Reshaping a nanobody against a CcdB family protein

Our starting design is a nanobody that meets its target, a CcdB family protein, mainly through CDR2 and CDR3.

Target sequence: MKQGSIFRRPDNEEYPYFVIAQSGQLEDLNTRVIIPFVRWRPSLPGMSKINPGIMIDGERYILMTQLIQTVYLHELDENDFHSYRPEMRDIIVSAVDFLVTGS

Starting nanobody: EVQLVESGGGVVQPGGSLRLSCAASGFTFSSRAMYWYRQAAGIERELIASILRSGSTYYVKSVKGRFTISRDNSENTMYLQMNSLRAEDTGLYYCATRGENAPNFNGPLHWGQGTLVTVSS

Computed backbone of the complex, before any changes:
């Protein structure tokens, strides 16, 4: 469960994916910090530094950094793994930095 | 509406076995993780076992090796096989699942009414 791993939430149509935000240096913890994605829609606010967009399977999703949360490792189902995206590290760091510092 | 109904509790001697069932309705059972919790007198409900959508299982240390969680998606039913029962296993046993709360992965739990297990010599 490394940073940048994207998982499905198959029973959640509004927030169908999340990403592991936690550093691999903390892999010994029995918890993981995650950030959900929302499916993009026109009613969402314009681009915010904490809500960057990415493409997943040809559709646009928005990282909801303010909805950062912790889950137990045993609640993550490896069969829900979608893809590993190492470029998410810089996206996550930038969004979390802005969430915490405003810069 | 989520409904969970536990059954199979009873009185058993130490070393005995029981099999609990949880009949589920009001949601897509096969798409949800399911949990067993127990509550002894005077303490909080505690997770004892879980089974994920894939069938992957988790057990707390005090029951690992003695209890087996399983699910039958065709019958919308979860089970807990409890072997080698001990007095400390006495308590009210609840099945649970999490709701479909949109942004929160760890949304609130829905509970059954519980089934009483008494292990007495």
């Amino acid at each position: 469960m490394k940073q940048g791993s994207i998982f499905r939430r198959p029973d959640n149509e509004e927030y169908p994916y999340f990403v592991i935000a936690q550093s691999g240096q903390l892999e010994d913890l029995n918890t993981r910090v995650i950030i959900p994605f929302v499916r993009w829609r026109p009613s969402l606010p314009g681009m915010s530094k904490i809500n960057p967009g990415i493409m997943i399977d040809g559709e646009r999703y928005i990282l909801m950094t303010q909805l950062i949360q912790t889950v137990y490792l045993h609640e993550l189902d490896e069969n829900d793994f979608h893809s590993y995206r190492p470029e998410m590290r810089d996206i996550i760091v930038s969004a979390v930095d802005f969430l915490v510092t405003g810069s | 509406e989520v409904q969970l109904v536990e059954s199979g509790g009873g009185v058993v001697q130490p070393g005995g076995s029981l099999r609990l069932s949880c009949a589920a309705s009001g949601f897509t059972f096969s798409s949800r993780a399911m949990y067993w919790y127990r509550q002894a007198a005077g303490i909080e409900r505690e997770l004892i076992a879980s089974i994920l959508r894939s069938g992957s299982t988790y057990y707390v240390k005090s029951v690992k090796g003695r209890f087996t969680i399983s699910r039958d998606n065709s019958e919308n039913t979860m089970y807990l096989q409890m072997n080698s029962l001990r007095a400390e296993d006495t308590g009210l046993y609840y099945c649970a699942t999490r709701g479909e709360n949109a942004p929160n992965f760890n949304g609130p739990l829905h509970w059954g009414q519980g089934t009483l297990v008494t292990v007495s010599s």

Numbering is sequential along each chain, without an antibody scheme. CDR2 lies against the target's H74 to D80 stretch. CDR3 hydrogen-bonds to target R9, N12, Q69 and T70, while R32 in CDR1 forms a salt bridge with target D11. All structures and outcomes here are computed; none is measured. Each candidate changes the reference, our best nanobody so far, and is compared with it.

Binder Y58, in CDR2, rests against target H74. What does Y58→L do?

Prediction: The candidate ranks far worse. The model cannot place it reliably, so we can only suspect that leucine is a poor substitute for the flat ring.

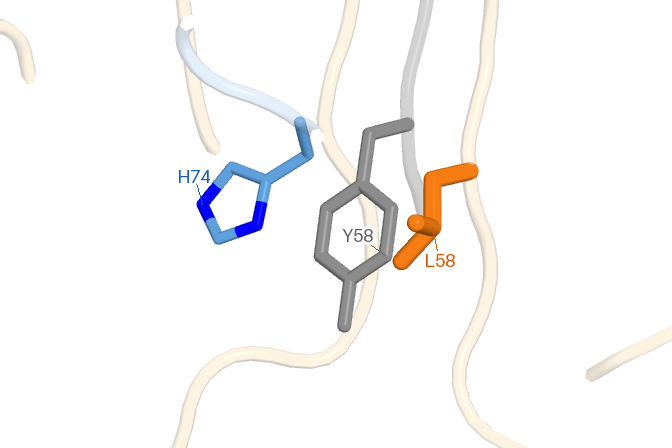
Y58→L beside target H74, with the old side chain gray, the new one orange and the target blue. Only one of the repeated predictions is pictured each time, with dashes for its possible hydrogen bonds; the discussion ignores those that don't recur across predictions.

In CDR3, E100 grazes target D11, and A102 makes a backbone hydrogen bond to target N12. What about E100→A together with A102→S?

Prediction: The modelled interface improves, and this becomes the reference. A100 settles against D11, and S102 adds a backbone bond to target R9. Removing a negative charge near aspartate may help, but neither change can be credited alone.

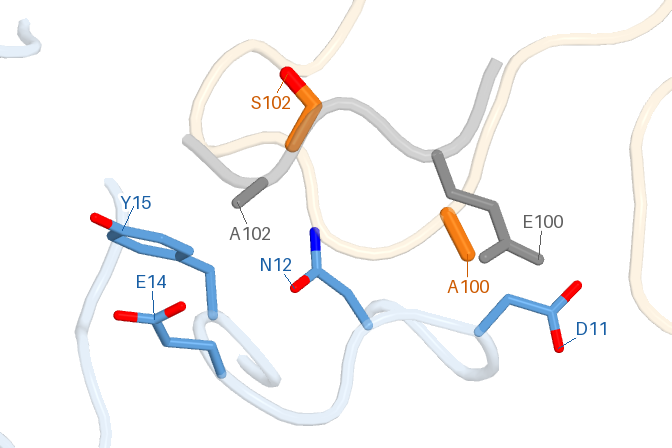
E100→A and A102→S with target D11, N12, E14 and Y15.

Binder N101 hydrogen-bonds to the backbone of target E13. How does N101→E fare?

Prediction: It ranks about the same and is not kept. Glutamate only brushes target D11, N12 and E13, but binder A100 gains a backbone bond to N12, perhaps offsetting the lost one.

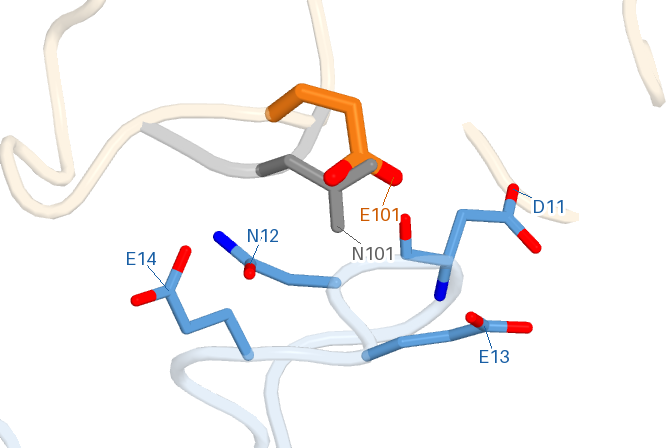
N101→E with target D11 through E14.

Further along CDR3, N104 makes a backbone bond to target R9. What follows from N104→Q?

Prediction: Predicted binding is essentially unchanged, and the reference stays. The longer amide keeps that bond and adds no contact.

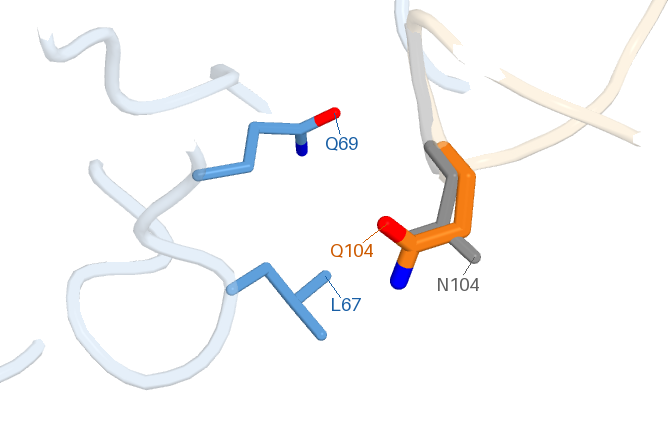
N104→Q with target L67 and Q69.

Return to binder Y58, lying against target H74. What happens with Y58→D?

Prediction: This candidate is far less likely to bind, by the model. No dependable arrangement emerges, though a short, charged side chain plausibly cannot replace the ring's broad surface.

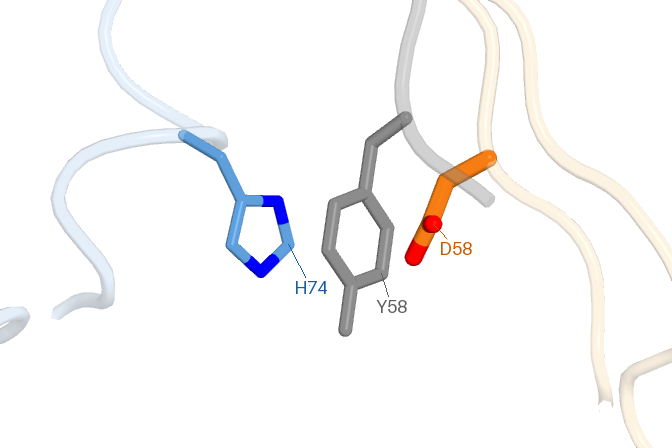
Y58→D beside target H74.

Binder N104 offers only its backbone bond to target R9. What does N104→W bring?

Prediction: It ranks far better and becomes the reference. Tryptophan keeps the bond and lies against target L67 and Q69, which probably explains the gain. Target E75 loses its salt bridge with binder R98 and gains a hydrogen bond with binder N106.

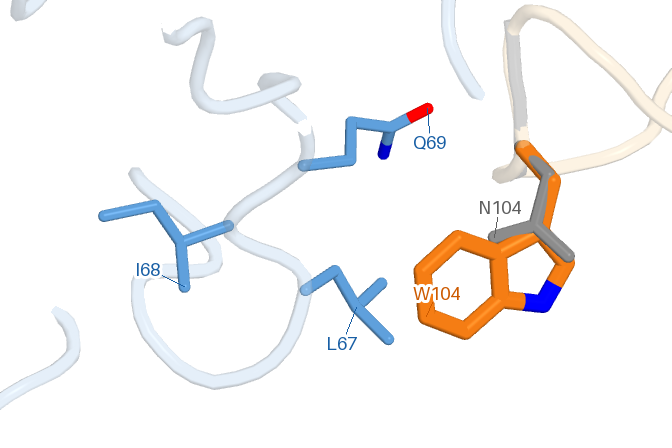
N104→W with target L67, I68 and Q69.

With binder W104 now touching target R9, L67 and Q69, how does W104→E compare?

Prediction: Predicted binding is reduced. Glutamate retains only the backbone bond to R9, suggesting that the ring's packing matters.

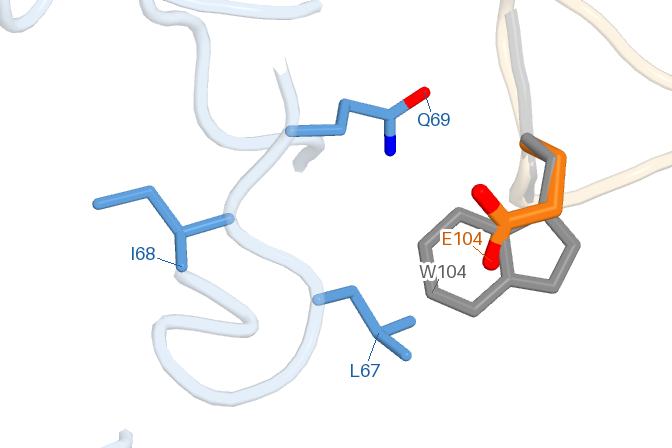
W104→E with target L67, I68 and Q69.

And if that same ring on target L67 and Q69 gives way to another hydrophobic group, W104→L?

Prediction: The candidate ranks worse. The R9 bond survives, but the packing goes, as does binder P103's bond to Q69. Binder R98 and N106 revert to their starting contacts. Hydrophobicity alone seems insufficient without tryptophan's breadth.

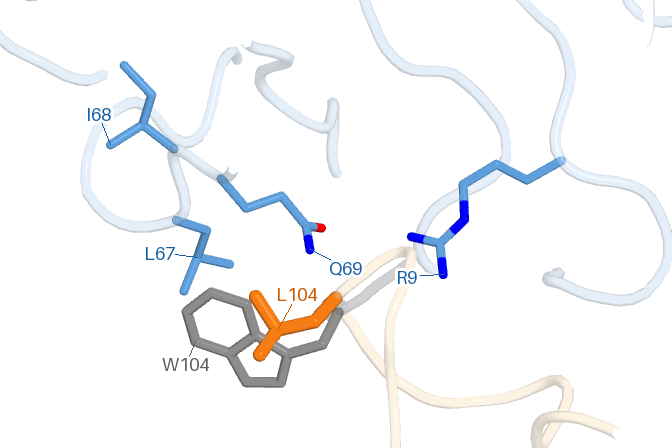
W104→L with target R9, L67, I68 and Q69.

Binder P103 makes backbone bonds to target R9 and Q69 and leans on Y15 and L67. What would you expect of P103→W?

Prediction: The modelled interface deteriorates sharply. W103 keeps those contacts, but neighboring W104 loses L67. Binder Y35 and R98 replace N106 at target E75, and binder F105 gains contact with R9. Proline may hold the loop in a shape that serves W104.

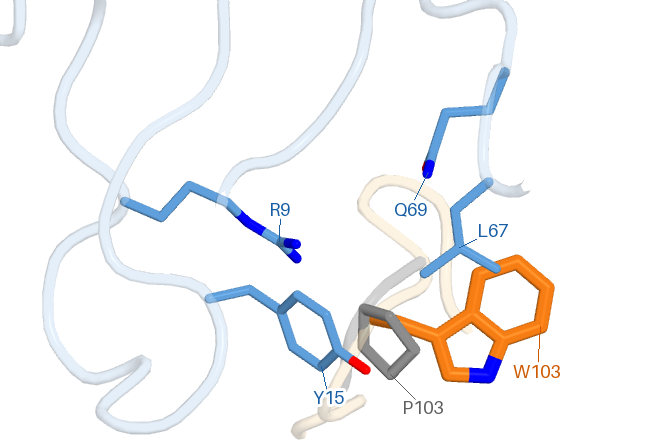
P103→W with target R9, Y15, L67 and Q69.

Binder S102 has backbone bonds to target R9 and N12. Where does S102→Y lead?

Prediction: It ranks far worse. Those bonds persist, yet binder W104 comes off target L67 and Q69, and binder N106 loses target E75. The added bulk probably disturbs how the loop sits.

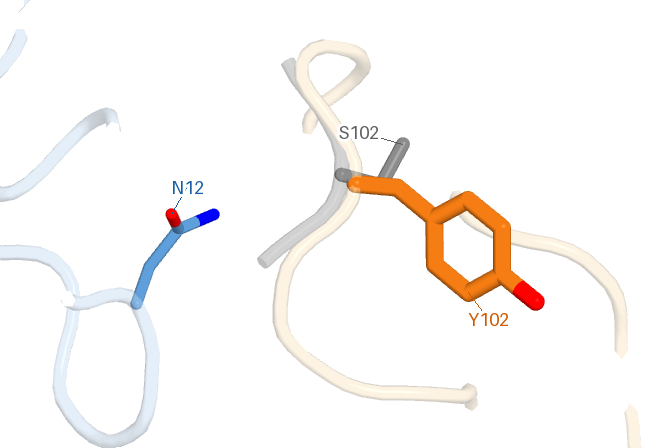
S102→Y beside target N12.

G99, in CDR3, has no consistent contact with the target. What is the effect of G99→V?

Prediction: Predicted binding is improved, giving a new reference. Valine makes no lasting contact either, but binder N101 now touches target E14 and bonds to its backbone, while binder A100 leaves target D11. Replacing flexible glycine may favor a useful loop shape.

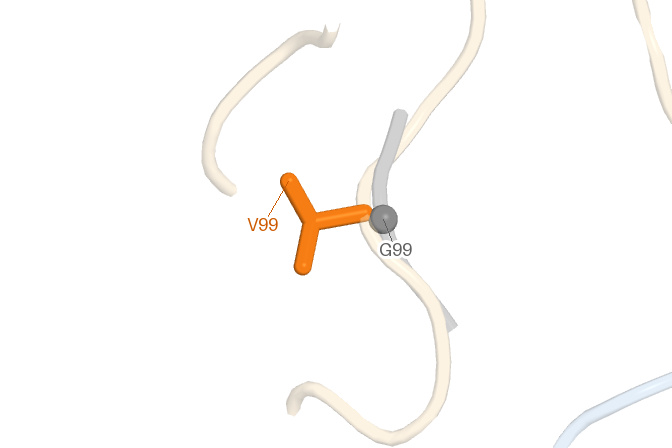
G99→V, with no target residue near enough to draw.

In this reference, binder P103 bonds to target R9 and Q69 and rests on Y15. How does P103→W fare here?

Prediction: It is less likely to bind, by the model. W103 keeps those contacts and reaches target L67, but binder W104 loses L67 and Q69, and binder N101 loses its bond to target E14. The adjacent tryptophans may compete for space.

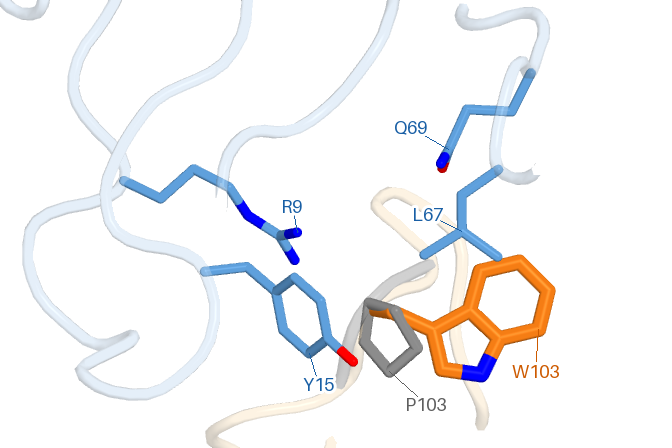
P103→W with target R9, Y15, L67 and Q69.

S54, in CDR2, makes backbone and side-chain hydrogen bonds to target D77 and touches N79. What about S54→Q?

Prediction: Predicted binding is greatly reduced. Only the N79 contact remains, and binder R53 also loses its bonds to D77 and N79. Glutamine is apparently too long for this close polar network.

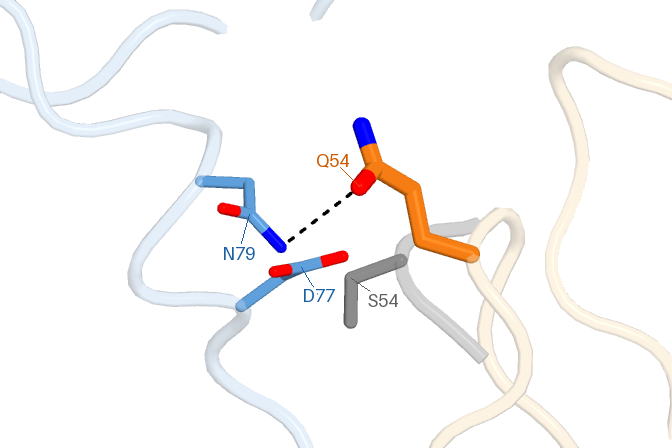
S54→Q with target D77 and N79.

Consider binder Y58 against target H74 once more. What does Y58→R do?

Prediction: The candidate ranks far worse. Arginine both touches and hydrogen-bonds to H74, and binder F105 gains target L76, so the contacts do not explain the drop. Taken with leucine and aspartate, it suggests a preference for tyrosine's aromatic ring.

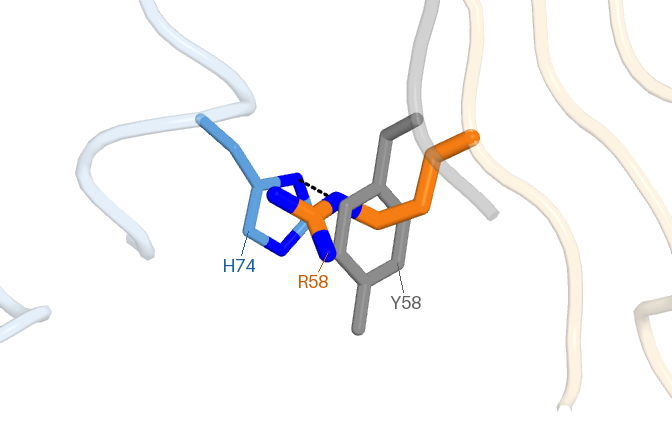
Y58→R beside target H74.

F105, in CDR3, nestles among target F18, I34, V71 and E75, with a backbone bond to Q69. How does F105→V compare?

Prediction: The ranking barely moves, and phenylalanine stays. Valine keeps F18, V71 and the Q69 bond, exchanging I34 and E75 for target R9; binder N106 also loses E75. A smaller hydrophobic group seems to cover enough of this patch.

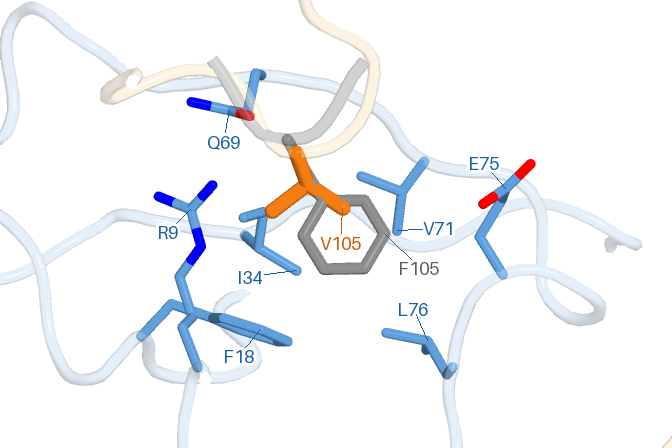
F105→V with target R9, F18, I34, Q69, V71, E75 and L76.

S31, in CDR1, skims target P10 and D11, while L52, in CDR2, sits against target E75 and D77. What comes of S31→G with L52→Y?

Prediction: The modelled interface deteriorates markedly. G31 remains peripheral. Y52 keeps E75 but leaves D77 to touch and hydrogen-bond with target H74, and binder N101 loses its bond to target E14. Crowding in CDR2 or a looser CDR1 could be responsible; the pair does not tell us which.

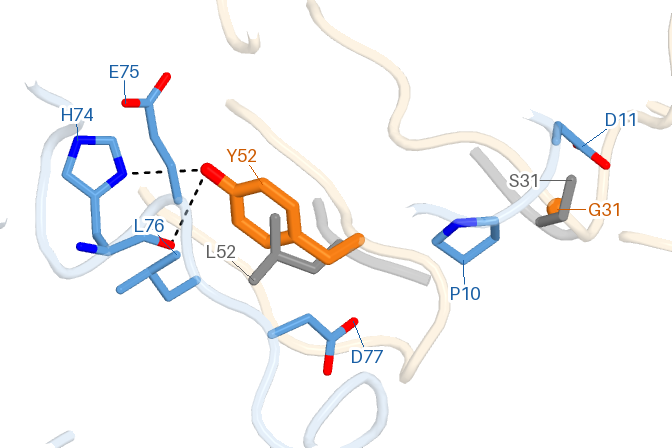
S31→G and L52→Y with target P10, D11 and H74 through D77.

The best design overall carries G99→V, E100→A, A102→S and N104→W. It ranks far better than the start, and its interface is predicted with confidence.

Final nanobody: EVQLVESGGGVVQPGGSLRLSCAASGFTFSSRAMYWYRQAAGIERELIASILRSGSTYYVKSVKGRFTISRDNSENTMYLQMNSLRAEDTGLYYCATRVANSPWFNGPLHWGQGTLVTVSS

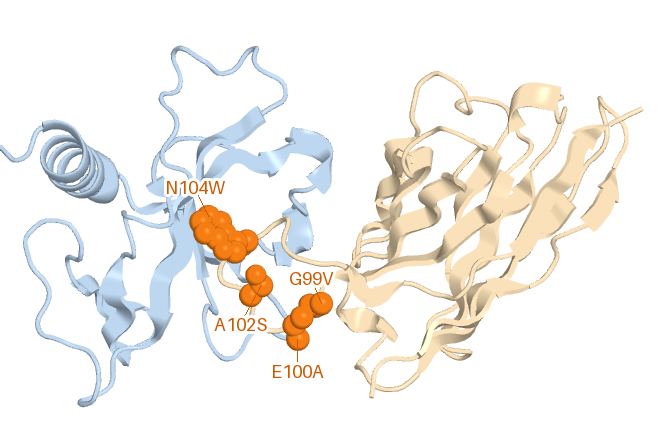
The final complex, with the target pale blue, the binder pale orange and side chains that differ from the start as orange spheres.

So what does this target want? In CDR3, the predictions favor tryptophan at 104 against target L67 and Q69, proline at 103, and a hydrophobic residue at 105, phenylalanine or valine, against target F18 and V71. They also favor valine at 99 and the small pair A100 and S102, tested only together. In CDR2, they favor tyrosine at 58 against target H74 and a short serine at 54 beside target D77, with binder R53 and R32 retaining salt bridges to target D80 and D11, respectively.

They argue against bulky rings at binder 102 or 103, a longer side chain at 54, replacing Y58, and combining G31 with Y52. A change can keep its own contacts while costing its neighbors theirs, so judge it across the whole loop.